# Side-chain replacements in a nanobody against a phage-related protein

Target, a phage-related protein: MDDDEDIIEIPLRPLVWMGDSLKNIRSFPEDVRASLGYSLQLVQAGETPMDAKLFKGVGSSVYEIVKRYDTDTYRAVYAVKIGEKIYVLHVFQKKSKQGIKTPQADVDLIKQRYKDAVAREKQQ

Starting nanobody, numbered sequentially along the chain: QVQLVESGGGLVQPRGSLRLSCAASGFTISGYPMSWYRQAPGKEREMVSTIDQWEFYRNYSDSVKGRFTISRDNAKNTVYLHMNSLKPEDTAVYYCNAIGEKDAPWGQGTQVTVSS

All structures and binding effects here are predictions from modelled interfaces, not measurements.

## G100Y

Binder Gly100, in CDR3, hydrogen-bonds through its backbone to target Glu9. Bearing G100Y, the binder is predicted to bind more strongly. The tyrosine rests against target Leu12, probably covering a hydrophobic loop residue that glycine cannot. This variant becomes the parent sequence.

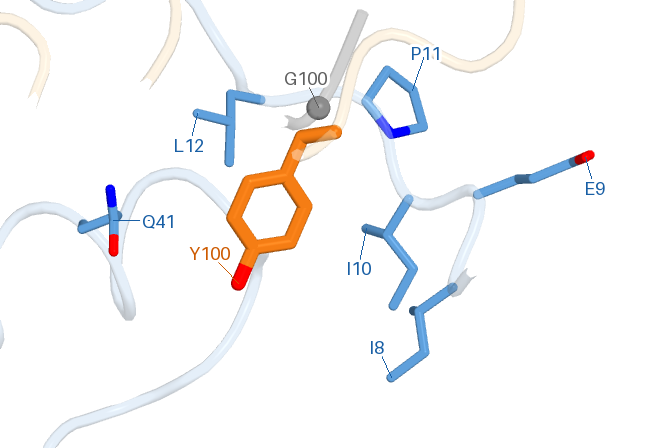
G100Y near target Glu9 and Leu12, with the old side chain gray, the new one orange and target residues blue. These views use one predicted model apiece and draw its polar contacts as dashes; the text follows the consensus of the predictions, so the two can differ.

## G31S/Q53A/Y57R/Y100W

Binder Gly31 (CDR1) grazes target Leu12, where Tyr100 rests. In CDR2, Gln53 hydrogen-bonds to target Gln41 and Gln44, while Tyr57 contacts target Ala34 and Tyr38 and bonds to Gln41. The predicted outcome is a large loss of affinity. No reliable pose emerges, so contacts cannot assign the blame. The parent sequence stays.

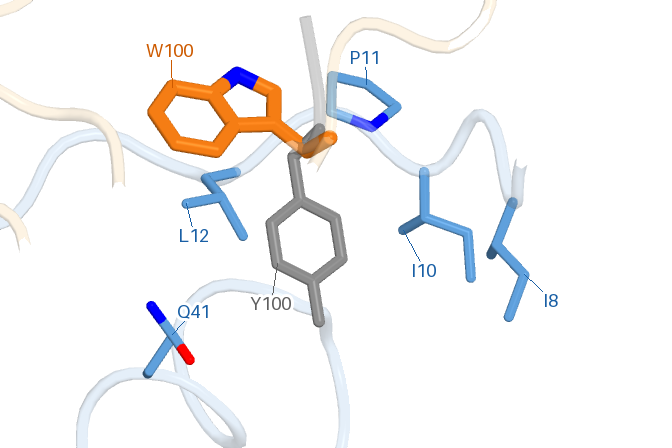
Y100W laid onto the parent's pose, near target Leu12 and Gln41.

## D52E/F56L/Y57F/K102Y

Binder Phe56 lies against target Trp17, Leu22, Ile25, Arg33 and Gly37, and Tyr57 bonds to target Gln41. Binder Asp52 and Lys102 only brush target Gln41 and Glu9, respectively. Introduced into the parent sequence, these replacements produce a large loss in predicted binding and are dropped.

Leu56 reaches only target Ile25 and Arg33, and Phe57 loses the hydrogen bond. Glu52 remains peripheral, while Tyr102 engages target Glu9 and Pro11. The CDR2 losses may outweigh that gain.

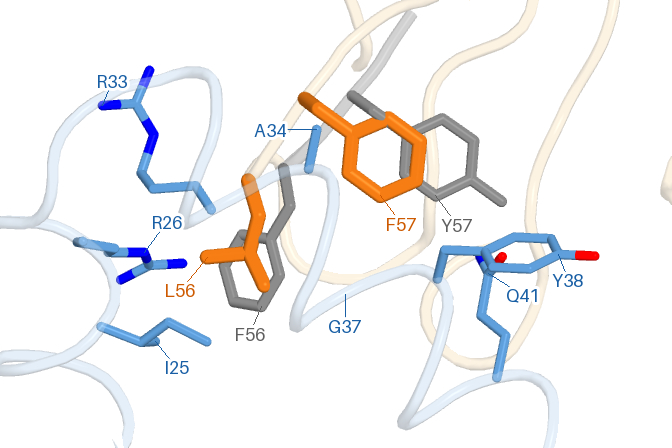
F56L and Y57F beside target Ile25, Arg33, Tyr38 and Gln41.

## P33L/Y100G

Binder Pro33 (CDR1) and Tyr100 both lean on target Leu12. For this variant, computed affinity declines sharply. The binder moves, leaving Leu33 just within reach of target Gln41, and Gly100 of target Ile10 and Pro11. Uncovering Leu12 is the likely cost, and neither replacement is kept.

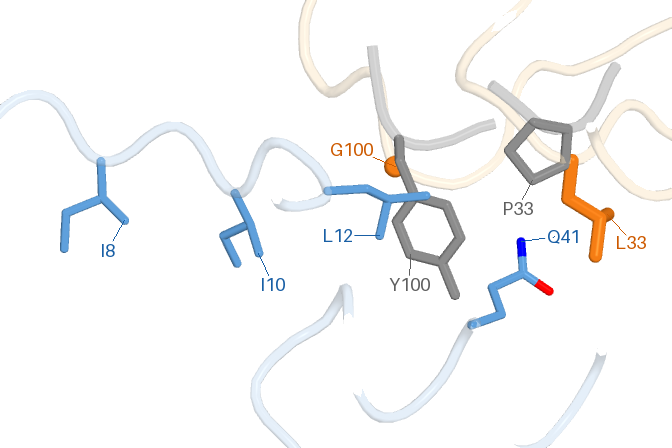
P33L and Y100G near target Ile10, Leu12 and Gln41.

## Y57F

Binder Tyr57 sits on target helix residues Ala34 and Tyr38 and hydrogen-bonds to Gln41. With Y57F, the binder is expected to bind about as strongly as before. In an altered pose, the ring loses the bond but adds target Gly37, apparently an even trade. The parent sequence keeps tyrosine.

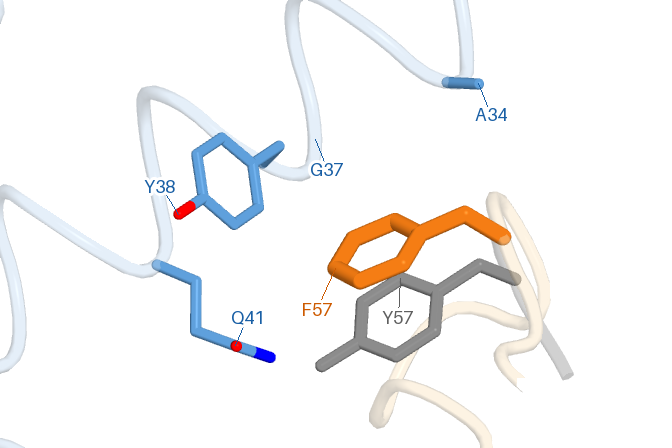
Y57F beside target Ala34, Gly37, Tyr38 and Gln41.

## E101H

Binder Glu101, in CDR3, has no consistent contact with the target. The prediction for E101H is essentially no change in affinity. Histidine finds no partner either, which probably explains the indifference. Glu101 stays.

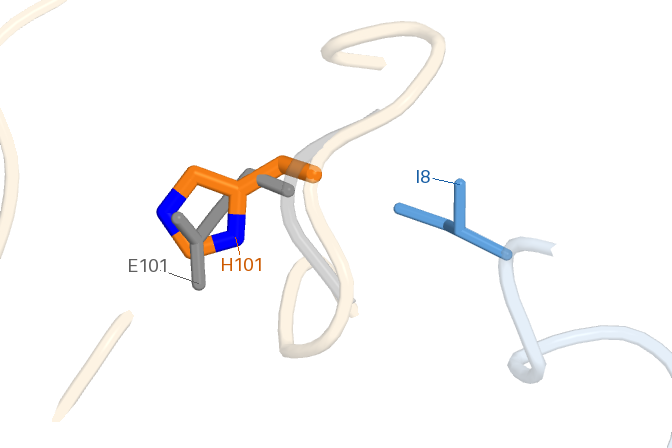
E101H with target Ile8.

## S30T/P33L/I99R/Y100G

Binder Pro33 and Tyr100 contact target Leu12, while Ser30 and Ile99 have no lasting partners. Placed in the parent sequence, these replacements produce a gain in predicted binding, and all carry forward.

The binder repositions. Arg99 lies along target Glu9 and Leu12 and hydrogen-bonds to the Ile10 backbone. Binder Gly100 and Glu101 form main-chain hydrogen bonds with the Leu12 backbone, and Glu101 also meets target Pro14. Leu33 contacts target Gln41, Tyr57 adds target Gly37, and Thr30 stays uninvolved.

Since P33L/Y100G alone is unfavorable, Arg99 plausibly enables this pairing of backbones, although its effect is not separated from that of S30T.

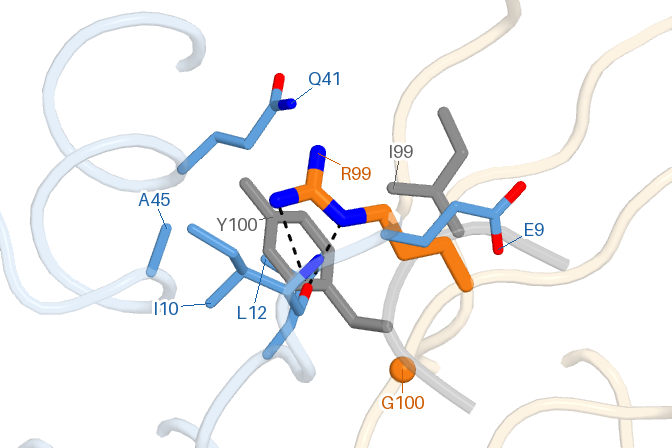
I99R and Y100G near target Glu9, Ile10 and Leu12, with the old binder laid onto the new pose.

## F56L/Y57F

Binder Phe56 contacts target Trp17, Leu22, Ile25, Arg33 and Gly37. Tyr57 covers target Ala34, Gly37 and Tyr38 and bonds to Gln41. For F56L/Y57F, modelled affinity improves, making this the parent sequence.

Leu56 gives up only target Leu22, which binder Trp54 picks up. Phe57 now rests against Gln41, and binder Leu33 gains target Leu12. Smaller side chains may let the surfaces settle together. The same pair appears in the unfavorable D52E/F56L/Y57F/K102Y variant, so its value probably depends on the surrounding sequence.

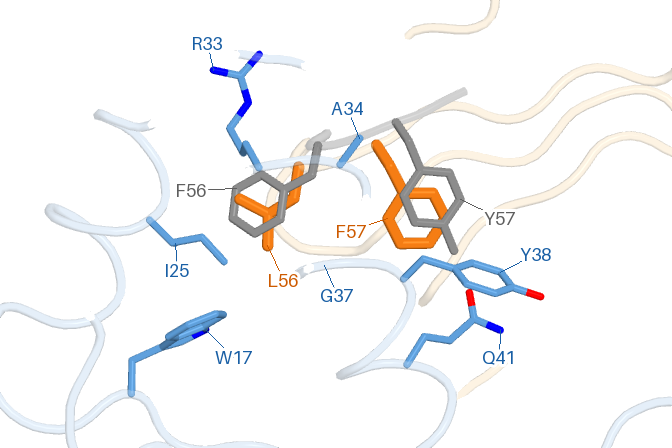
F56L and Y57F among target Trp17, Ile25, Arg33, Tyr38 and Gln41.

## K102R

Binder Lys102 makes no persistent target contact. Carrying K102R, the binder is predicted to bind with about the same strength. Arginine keeps the charge and likewise stays off the target, so it seems to offer nothing new and is not adopted.

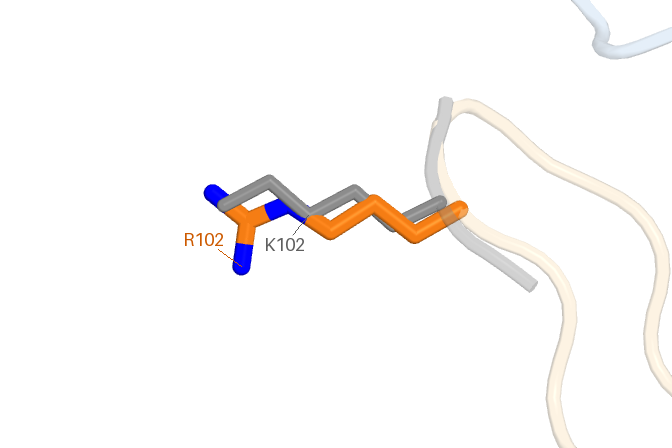
K102R, with no target residue close enough to draw.

## L33P/F57Y/R99I/E101Y

Binder Leu33 touches target Leu12 and Gln41, and Phe57 covers the helix. Arg99 and Glu101 grip the target loop, with Arg99 now salt-bridged to its Glu9. The predicted result is a steep loss of affinity.

In the shifted pose, Pro33 retains Leu12 and Tyr57 bonds to Gln41, but Ile99 only skims Leu12 and Tyr101 disengages. Releasing the loop is the likeliest cause. The parent sequence is unchanged.

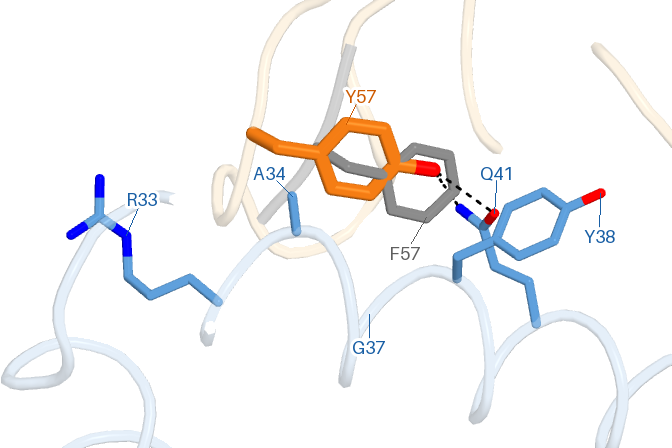
F57Y beside target Ala34, Gly37, Tyr38 and Gln41.

## R99W

Binder Arg99 pairs with target Glu9, bonds to the Ile10 backbone and lies against Leu12. On its own, R99W produces a large loss in computed binding and is discarded.

Tryptophan contacts target Leu12 and Gln41 but replaces neither polar interaction, suggesting that bulk cannot stand in for them. The pose also changes: binder Trp54 trades target Leu22 for Gly37 and Leu40, and binder Leu56 leaves target Trp17.

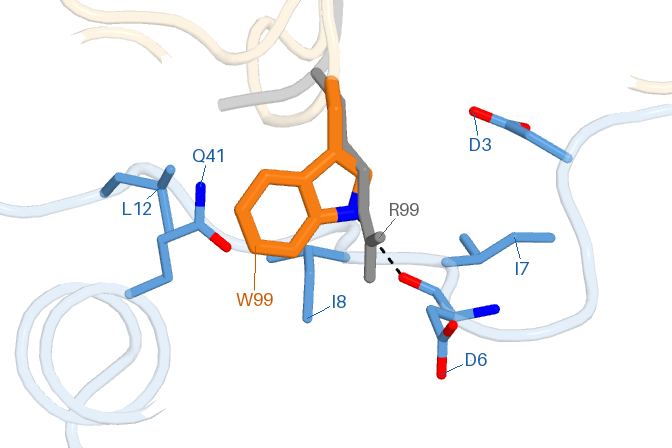
R99W near target Ile8, Leu12 and Gln41, with the old binder laid onto the new pose.

## R99Y/E101R

Binder Arg99 holds target Glu9, Ile10 and Leu12, while Glu101 bonds to the Leu12 backbone and touches target Pro14. For this variant, expected affinity falls steeply. The binder shifts, with Tyr99 merely grazing Leu12 and Arg101 grazing Glu9. Losing both attachments to the loop probably accounts for the fall, and the parent sequence stands.

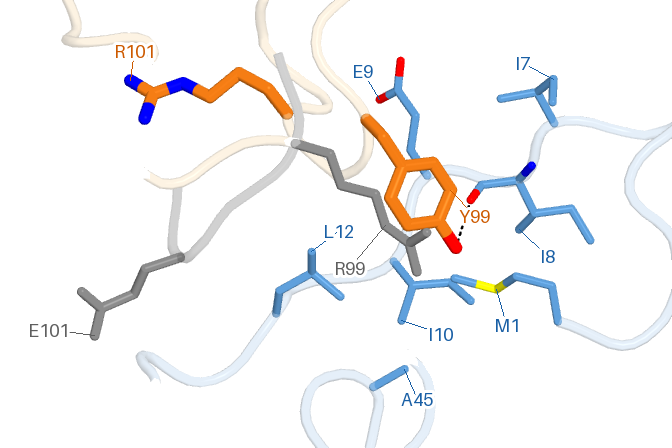
R99Y and E101R near target Glu9, Ile10 and Leu12.

## E101H in the Arg99 background

Binder Glu101 now pairs with the backbone of target Leu12 and rests on Pro14. Bearing E101H, this binder is predicted to bind far less strongly, so Glu101 is retained.

His101 only brushes target Glu9, the pose moves, and binder Leu33 loses target Leu12 and Gln41. A previously neutral replacement likely matters now because the position has joined the interface.

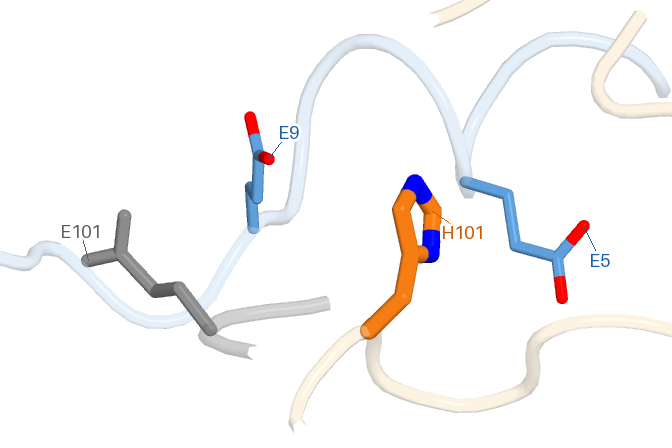
E101H near target Glu5 and Glu9, with the old binder laid onto the new pose.

## R99I/G100R

Binder Arg99 engages target Glu9 and Ile10, and Gly100 bonds to the backbone of target Leu12. The computed outcome is a large loss of affinity. As the binder shifts, Ile99 disengages and Arg100 only skirts target Leu12, Gln41 and Ala45. An arginine one position along apparently cannot do the same job, and removing glycine may also restrict the backbone. The variant is dropped.

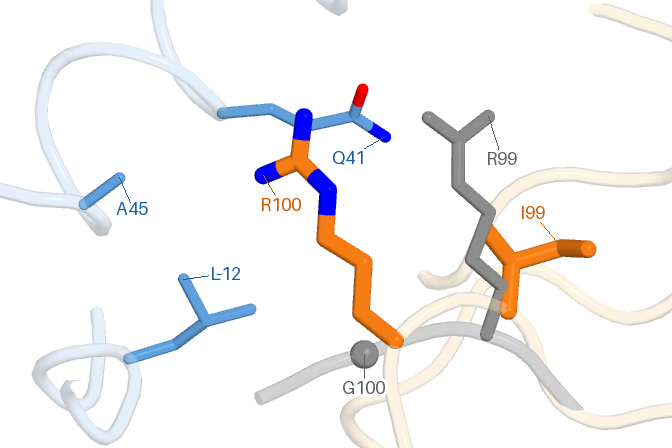
R99I and G100R near target Leu12, Gln41 and Ala45, with the old binder laid onto the new pose.

## L56F/F57L/G100N/E101D

Binder Leu56 and Phe57 cover the target surface around Trp17, Ile25 and Tyr38, while Gly100 and Glu101 pair with target Leu12. Introduced together, these replacements produce a severe loss in predicted binding and are not kept. Both patches may be disturbed, but the pose is too uncertain to tell.

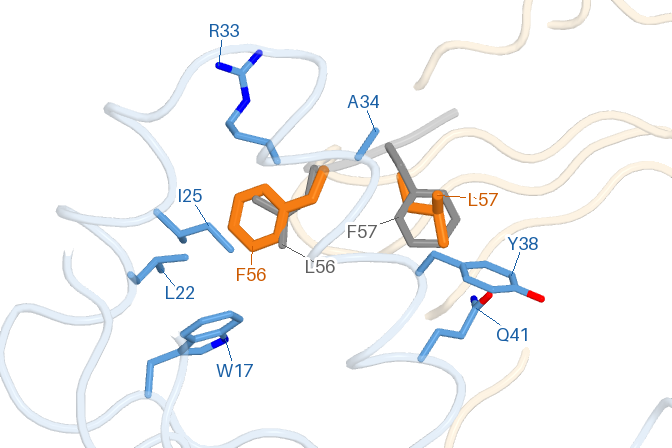
L56F and F57L near target Trp17, Ile25, Tyr38 and Gln41.

## E101H/D103Q

Binder Glu101 contacts target Leu12 and Pro14, whereas Asp103 has no regular partner. For E101H/D103Q, modelled affinity holds roughly steady, and the parent sequence stays.

His101 preserves the backbone bond to Leu12, Gln103 grazes target Glu9, and binder framework Arg45 gains a salt bridge to target Asp4. D103Q thus appears to offset the cost of E101H, although its own faint contact does not explain how. Glutamate seems dispensable at binder position 101 if the backbone pairing survives.

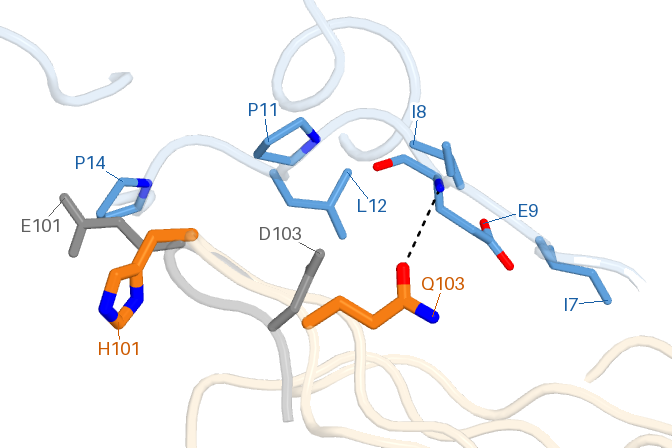
E101H and D103Q near target Glu9, Leu12 and Pro14.

## L56G/N59S/R99K/E101L

Binder Leu56 nestles against target Trp17 and Ile25, Asn59 lightly touches target Tyr38, and Arg99 and Glu101 hold the target loop. With these replacements, the binder is expected to bind much more weakly, and none carries forward. Glycine removes a hydrophobic side chain and lysine offers fewer hydrogen-bonding options than arginine, but without a dependable pose the cause remains open.

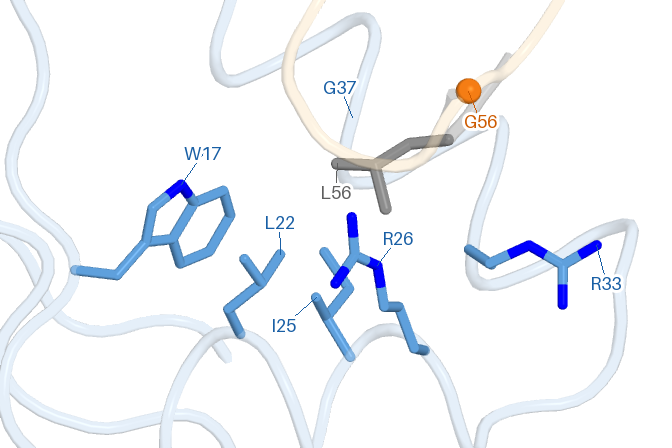
L56G laid onto the parent's pose, near target Trp17, Ile25 and Arg33.

## R99Y

Binder Arg99 links target Glu9, Ile10 and Leu12. The prediction for R99Y is a large loss of affinity, so arginine stays. Tyrosine keeps only Leu12, the pose shifts, and binder Leu33 comes away from target Leu12 and Gln41. As with tryptophan, a ring seems unable to compensate for the salt bridge and backbone hydrogen bond.

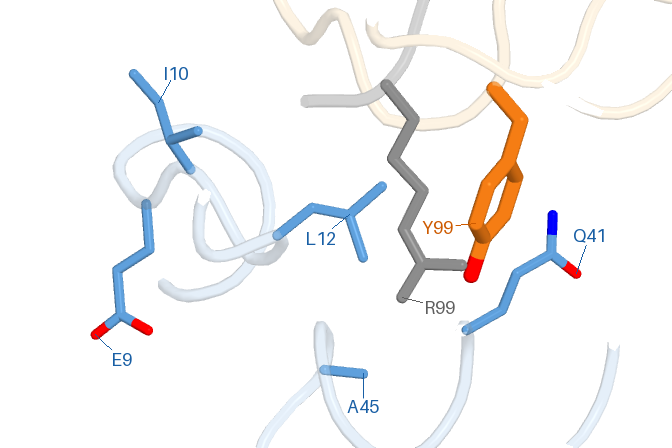
R99Y beside target Glu9, Ile10, Leu12 and Gln41.

## What this target wants from a binder

The best design is S30T/P33L/F56L/Y57F/I99R, with position 100 back at glycine. It has a confidently modelled interface and is predicted to bind far more strongly than the starting nanobody.

Final sequence: QVQLVESGGGLVQPRGSLRLSCAASGFTITGYLMSWYRQAPGKEREMVSTIDQWELFRNYSDSVKGRFTISRDNAKNTVYLHMNSLKPEDTAVYYCNARGEKDAPWGQGTQVTVSS

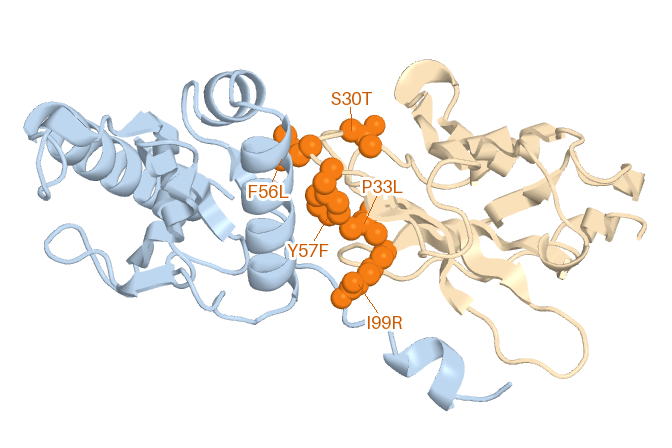
The final complex, with the target pale blue, the binder pale orange and side chains that differ from the start as orange spheres.

The predictions favor a CDR3 that grips the target loop from Glu9 to Pro14. Binder Arg99 is the clearest preference, supplying a salt bridge to Glu9 and a hydrogen bond to the Ile10 backbone. Binder Gly100 and Glu101 pair with the main chain of target Leu12, and framework Tyr37 adds a hydrogen bond to Glu9.

Against the target's helices and strand, they favor mostly hydrophobic side chains. Binder Trp54, never varied, covers target Leu15, Trp17 and Leu22, while its neighbor Gln53 bonds to target Gln44. Binder Leu56 and Phe57 are favored as a pair once the loop is engaged, and Leu33 spans target Leu12 and Gln41.

The predictions argue against aromatic or branched residues at binder position 99, and against changes at 100 or 101 that break the backbone pairing. Tyr100 helps in the starting pose, but the better arrangement uses glycine there, with arginine just before it.